# Designing a minibinder against a BrnT family toxin

The target was a bacterial toxin of the BrnT family, the toxic partner in a toxin–antitoxin pair. The site centred on the target's stretch from phenylalanine 29 to aspartate 36, flanked by its N-terminus, nearby strands and its C-terminal end.

Target sequence: MLDFEWDEQKAALNLAKHGVSLTDASAVFKDPFAFDTEDRSMDYGEIRRRIIGLGNGRFLTVIYTERGETIRLISARKATPAERREYEDARW

The starting binder was a helical protein of 87 residues that faced the site with helices 2 and 3.

Starting design: DESAEERMRRLVEKLKRLIAAASSSSSSSSSSSEAVVKNLLKEFAEEYQELVREVASPSSLQRFRQIRQEVRKLFKAYFRLARRAAQ

Folding the sequences together gives this model.
């Protein structure tokens, strides 16, 4: 089973700003058709990844990093039209 | 336990065979192949979710990404063929 973690204060800010809970965002990792790429806006000393997928009936974009077998969720929001196209193009 | 991973690889092989059959067929019978693909999608999603529940090794996250990427390529190829046949 995948383990998820996040900073609770940042999760609250993410919910207030984007209307997306990080708990709901974790559901994209169960989407077998999710589009997962390296996030090119990396912070120093850390590799971030971007996953676009279905979570709770919506297309979400989730920024995360890996800590061993734990997934650290950084932010989540609704996918943009361009990001939704990335998901659909890889599927279509 | 590697059995969940092996089941996933068998599903990938089934999908590859369906795509090969669909591209070699001159038939436009998309309704029966659509039903088979929908069943494979459901079976694949169920087995994928089972694999996600299994924590086997430090490389599990990389394997999940690799499986997703391969499946996306295969379905993209299949749906491209299906759309051409529908026109």
């Amino acid at each position: 089973m995948l383990d998820f973690e996040w900073d609770e204060q940042k999760a609250a800010l993410n919910l207030a700003k984007h209307g997306v809970s990080l708990t709901d965002a974790s559901a994209v990792f169960k989407d077998p058709f999710a589009f997962d790429t390296e996030d090119r806006s990396m912070d120093y000393g850390e590799i971030r990844r971007r996953i676009i997928g279905l979570g709770n009936g919506r297309f979400l974009t989730v920024i995360y990093t890996e800590r061993g077998e734990t997934i650290r969720l950084i932010s989540a929001r609704k996918a943009t039209p361009a990001e939704r196209r990335e998901y659909e193009d890889a599927r279509w | 336990d590697e059995s969940a991973e092996e089941r996933m690889r068998r599903l990938v092989e089934k999908l590859k065979r369906l795509i090969a059959a669909a591209s070699s067929s001159s038939s436009s019978s998309s309704s029966s192949s659509e039903a088979v693909v929908k069943n494979l999608l459901k079976e694949f999603a169920e087995e994928y979710q089972e694999l996600v529940r299994e924590v086997a090794s430090p490389s599990s996250l990389q394997r999940f990404r690799q499986i997703r990427q391969e499946v996306r390529k295969l379905f993209k190829a299949y749906f491209r063929l299906a759309r051409r046949a529908a026109q």

Every structure and binding outcome here was computed, not measured. Each mutant was made from the best design so far, called the incumbent, and compared with it.

## The central site and the turn between helices

R72N altered a helix 3 arginine that hydrogen-bonded to the backbone of target F33 and Y87 and lay against F33, A34, F35 and A90. The variant had lower predicted target affinity than the incumbent and could not be docked with confidence. Asparagine was probably too short to reach both target segments.

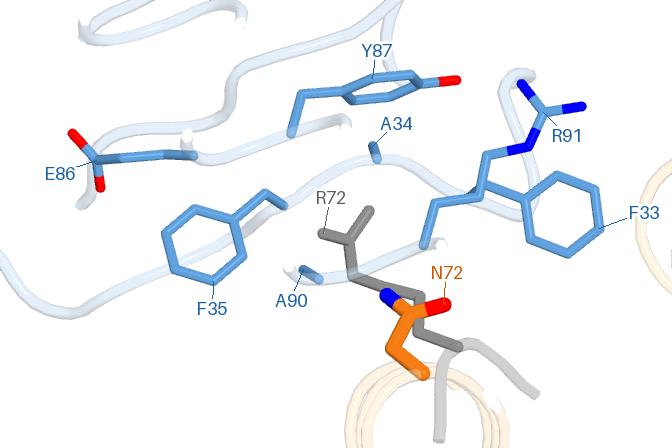
R72N near target F33, F35, Y87 and A90, with the old side chain gray, the new one orange and target residues blue. In every panel, a dashed line is a polar contact in that particular model; some don't hold up in repeat predictions, and the text doesn't count them.

A45T changed a helix 2 alanine resting on target P32. The mutant showed enhanced predicted binding and became the incumbent. Threonine met the same proline, and its slightly larger, branched side chain may have fitted the ring more snugly.

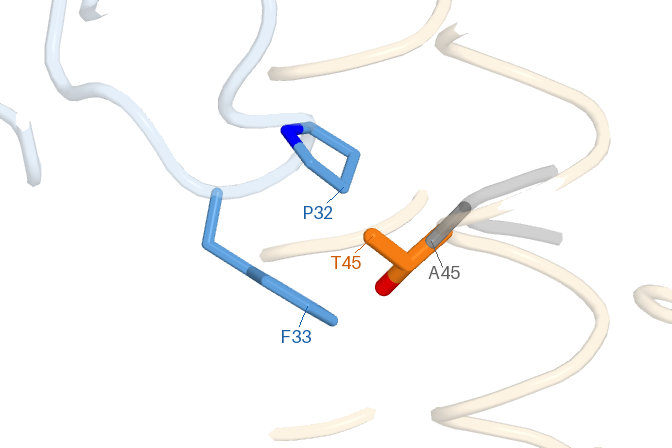
A45T beside target P32 and F33.

P58V replaced a binder loop proline that touched target E69. It was predicted to impair binding. Valine met target L2 instead and the binder shifted, gaining contacts with target F29 while binder L41 left F33, and binder F44 and T45 left P32. The rigid proline may have helped keep the helices in register.

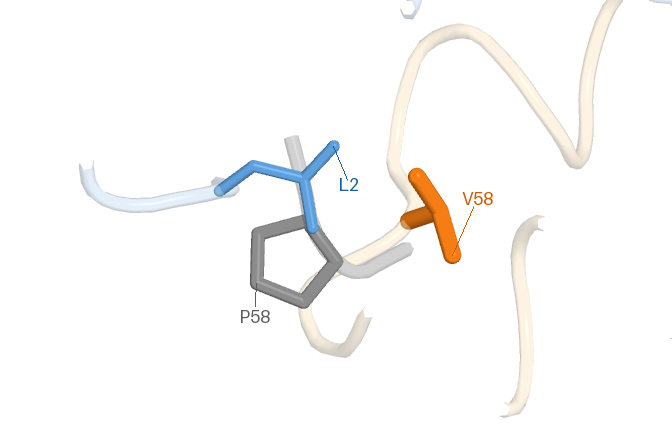
P58V near target L2, with the old binder superposed on the new pose.

## Helix 3 and the target's acidic and C-terminal residues

F79V changed a binder phenylalanine lying against target W92. Predicted affinity was lower than the incumbent's. Valine still reached the tryptophan, but presumably covered less of its broad ring than phenylalanine had.

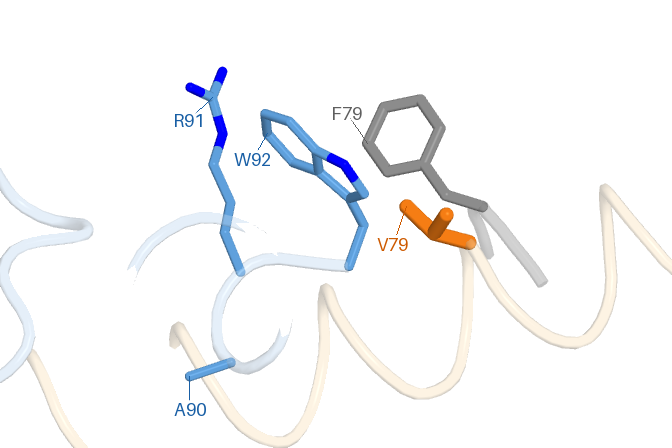
F79V beside target A90, R91 and W92.

R65H replaced a binder arginine that formed a salt bridge with target E66 and touched D36 and the like-charged R49. In this mutant, modelled binding was greatly diminished. Histidine only grazed D36, and binder L61 lost target E66 and I71, although binder V55 and P58 found new contacts. A long, positive side chain apparently earned more from the acids than it paid for approaching target R49.

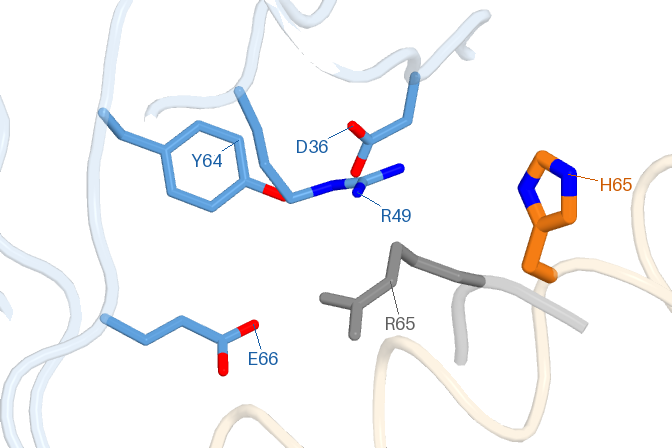
R65H among target D36, R49, Y64 and E66.

R83M changed a binder arginine with no consistent target contact. It was expected to weaken binding. Methionine found no partner either. Binder A56 gained target M1, but binder Y48, R72 and K76 lost contacts with target D31, Y87 and A90, respectively. The effect seemed indirect, perhaps through the loss of positive charge facing an acidic target.

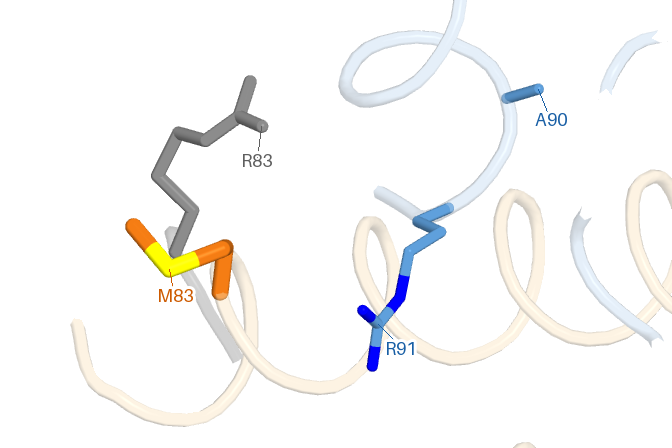
R83M near target A90 and R91.

K76S shortened a binder lysine that paired with target D89 and rested on A90. The variant's computed affinity fell below the incumbent's. Serine kept the A90 contact and hydrogen-bonded to its backbone, which apparently did not repay the lost salt bridge.

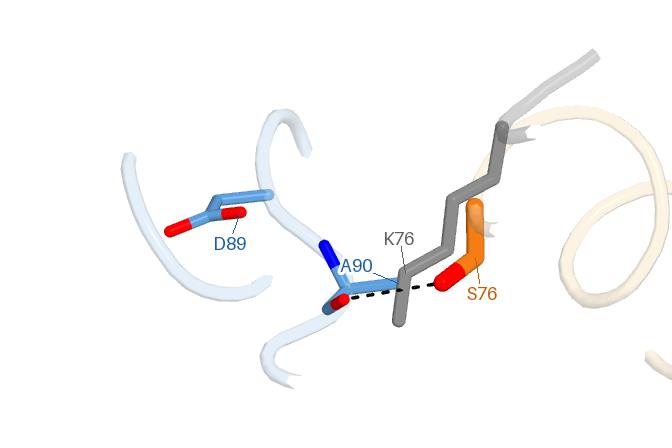
K76S beside target D89 and A90.

## Helix 2 and the adjoining loop

L41M exchanged a binder leucine that sat against target F33. Predicted binding was enhanced, and this mutant, which also carried A45T, became the incumbent. Methionine touched the same residue. Its flexible, unbranched chain may have settled more closely against the aromatic ring.

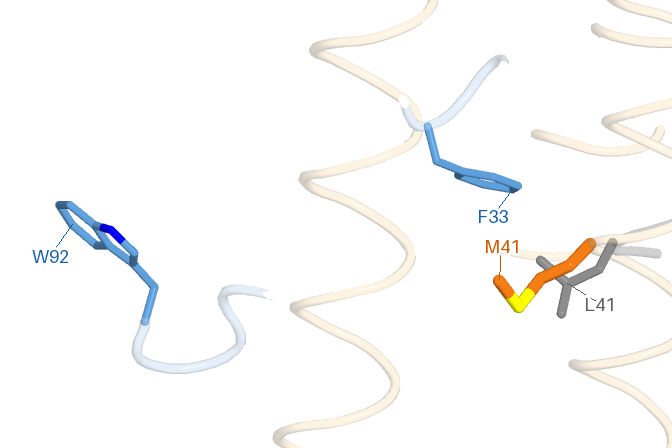
L41M near target F33 and W92.

V37L enlarged a helix 2 valine that had no regular partner on the target. It made little difference to predicted binding and was not kept. Leucine also stayed clear of the target, and binder F44 lost its contact with target P32 at no evident cost.

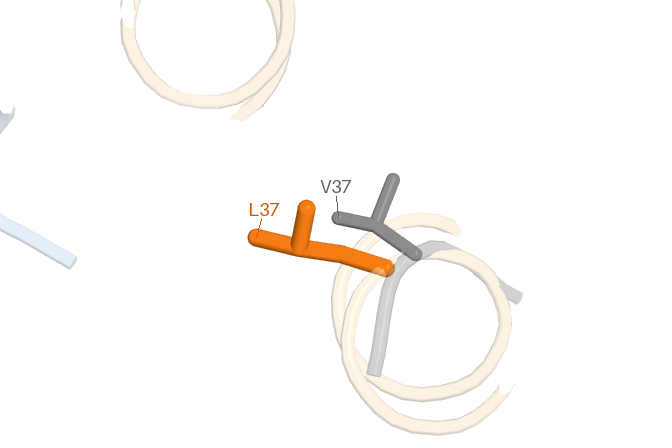
V37L, with no target residue close enough to draw.

V55A trimmed a binder loop valine whose backbone hydrogen-bonded to that of target M1. Predicted affinity was similar to that of the incumbent, which stayed in place. Alanine kept the bond, as was reasonable for an interaction that used no side-chain atoms.

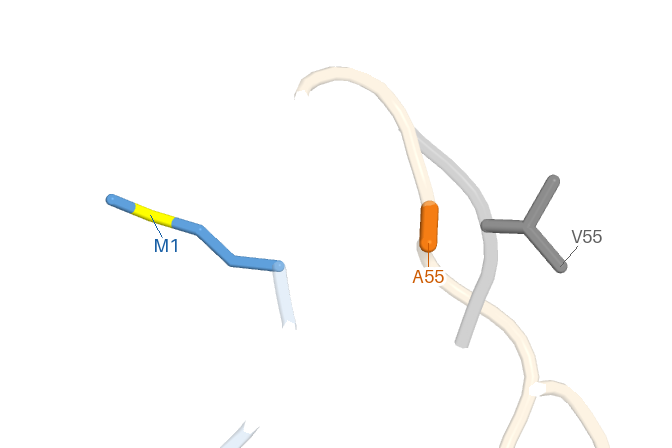
V55A beside target M1.

## Around target P32 and W92

R68I replaced a binder arginine that lay across target P32 and A34 and formed a salt bridge with D36. The mutant's predicted binding was sharply diminished, and no reliable complex emerged. Isoleucine offered nonpolar surface, but it lacked the reach and charge that the aspartate likely required.

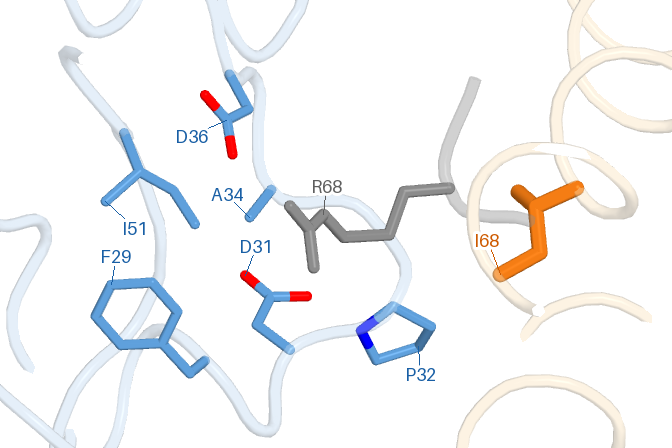
R68I superposed on the earlier design's pose, near target P32, A34 and D36.

R80Y changed a binder arginine that only brushed target W92. It was predicted to impair binding. Tyrosine made no lasting contact, although binder M41 gained one with target R91. These contacts did not explain the decline, but lost positive charge was again a possibility.

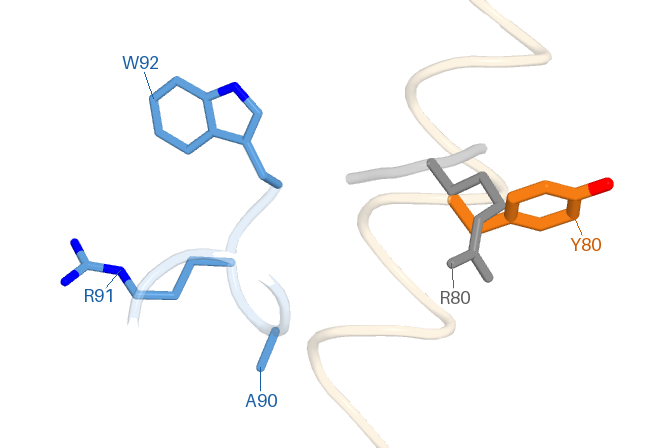
R80Y near target A90, R91 and W92.

Y48E replaced a binder tyrosine spread over target K30, D31 and P32. The variant had far lower predicted affinity than the incumbent, and its placement was uncertain. Glutamate removed a broad ring and would have brought negative charge near target D31, and either change could have disrupted the fit.

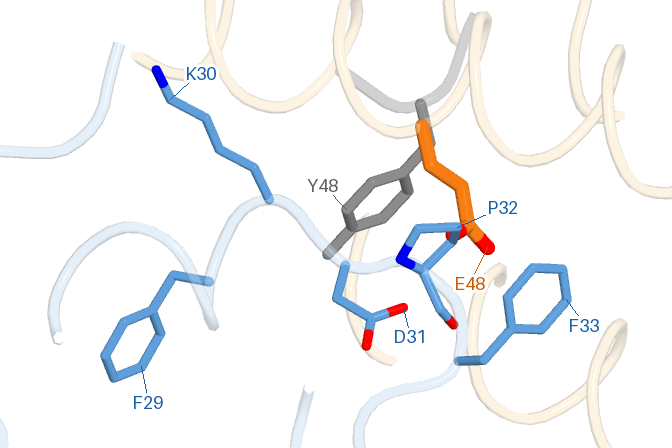
Y48E superposed on the earlier design's pose, beside target K30, D31 and P32.

T45F put an aromatic ring in place of the binder threonine on target P32. Modelled binding was diminished in this mutant. Phenylalanine reached both D31 and P32, but binder F44 lost P32 and binder Q49 lost its hydrogen bond to the backbone of target K30. Together with A45T, this suggested room for modest growth, with a large ring displacing its neighbours.

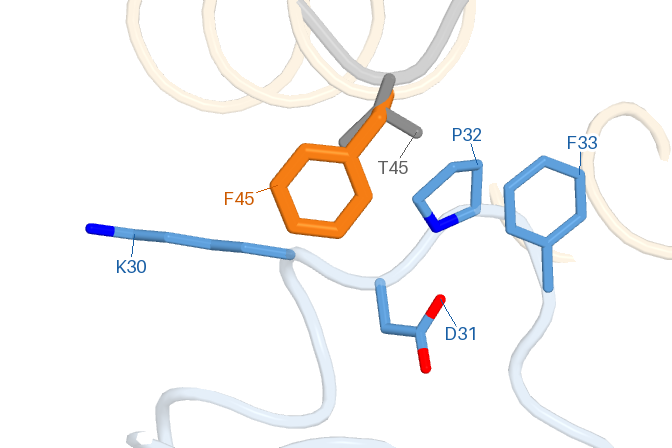
T45F beside target K30, D31, P32 and F33.

## The connecting loop and the edges of the site

S59P changed a binder loop serine that had no steady hold on the target. It was predicted to improve binding greatly, and it joined A45T and L41M in the incumbent. The proline made no stable contact itself, but its surroundings rearranged. Binder E54 took over backbone bonding to target M1 from R53 and V55, binder V52 gained target K30, and binder P58 left target E69. Proline restricts the backbone, so it may have held the turn into helix 3 in a favourable shape.

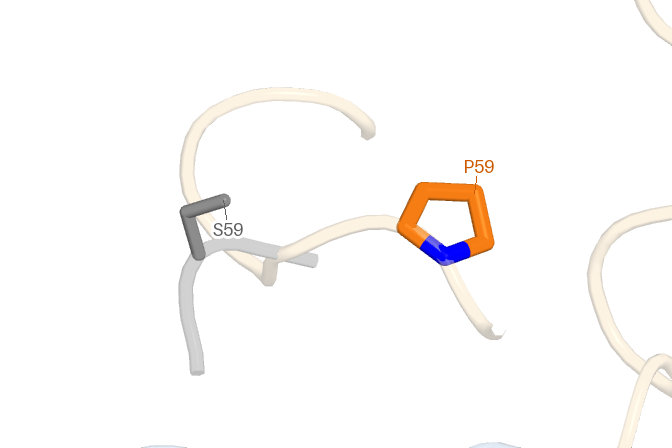
S59P, with the old binder superposed on the new pose and no target residue close enough to draw.

R83M was tried again in this background, where the binder arginine now rested on target W92. The variant's predicted affinity was far below the incumbent's. Methionine did not hold the tryptophan. At the distant loop, binder V52 lost target K30, and the backbone bond to target M1 passed from binder E54 back to V55. Arginine's charge may have helped in both backgrounds, with the W92 contact raising the cost of replacement here.

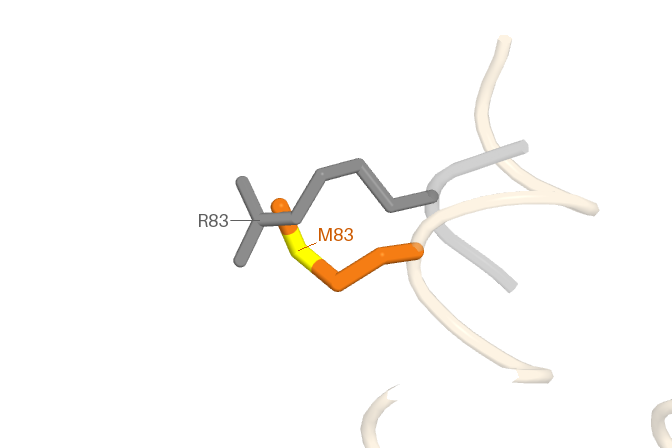
R83M, with the old binder superposed on the new pose and no target residue close enough to draw.

V55Q changed the binder loop valine, which by now only skimmed target M1. The mutant showed diminished computed binding. Glutamine was just as marginal a contact, and binder V52 lost target K30. Alanine had been tolerated here before S59P, so a longer, polar side chain may have unsettled the loop, though the backgrounds differed.

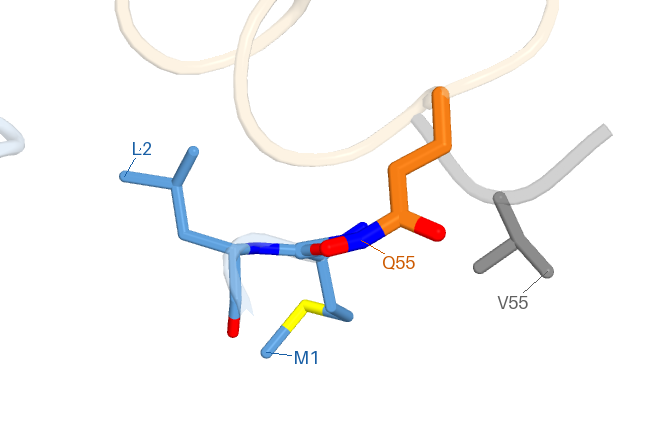
V55Q near target M1 and L2.

Q49E altered a binder glutamine that leaned on target K30 and hydrogen-bonded to its backbone. It was predicted to impair binding severely, and no dependable pose was found. A glutamate beside a lysine might have seemed attractive, but the bond had involved the lysine's backbone. Glutamine's amide can donate a hydrogen bond to a carbonyl, whereas charged glutamate cannot, which likely mattered here.

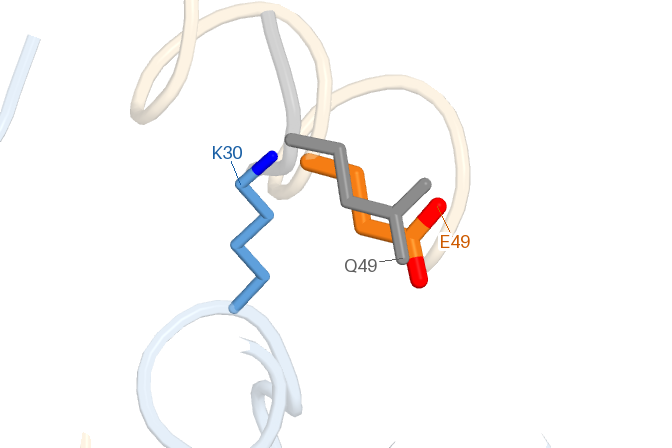
Q49E beside target K30.

V52L lengthened a binder valine that touched target L2 and K30 and shared a backbone hydrogen bond with L2. Predicted affinity was much lower than the incumbent's. Leucine kept only the K30 contact, and binder E54 lost its backbone bond to target M1. The extra bulk probably pushed the target's N-terminus away.

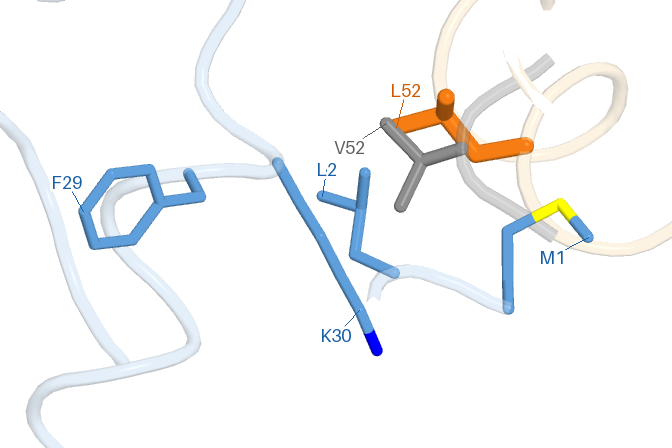
V52L among target M1, L2, F29 and K30.

## The whole interface

The best design overall carried L41M, A45T and S59P. Its interface was modelled with confidence, and it was predicted to bind far better than the starting design.

Final design: DESAEERMRRLVEKLKRLIAAASSSSSSSSSSSEAVVKNLMKEFTEEYQELVREVASPPSLQRFRQIRQEVRKLFKAYFRLARRAAQ

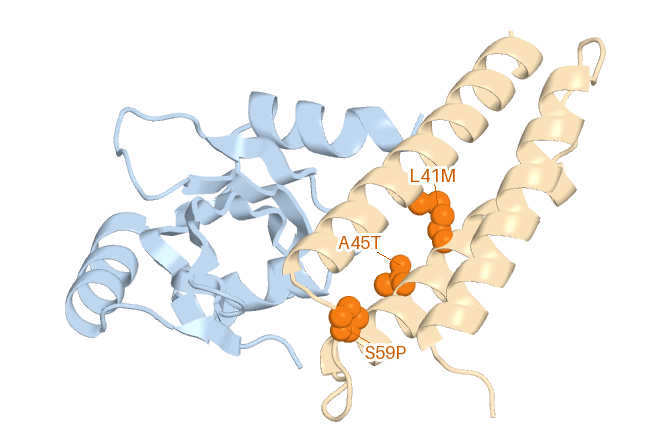
The final complex, with the target pale blue, the binder pale orange and side chains that differ from the start as orange spheres.

The predictions favoured close, largely nonpolar packing around target P32 and F33. On the binder, that meant methionine at 41, threonine rather than alanine or phenylalanine at 45, and tyrosine rather than an acid at 48. Binder F44, V71 and F75 also lined this patch but were not varied.

Along helix 3, the models preferred long, positive side chains: binder R65 for target E66, R68 for D36, K76 for D89, and R72 for the backbone around F33 and Y87. Near target W92, they favoured an aromatic ring at binder position 79 and arginines at 80 and 83. Every replacement of a basic residue on this helix lowered predicted binding.

Near target M1, L2 and K30, the predictions favoured a hydrogen-bond donor at binder position 49, a compact valine at 52, a small side chain at 55 and prolines at 58 and 59. The changes to avoid were removing positive charge from helix 3, placing acids at binder positions 48 or 49, and adding bulk that crowded out the backbone hydrogen bonds.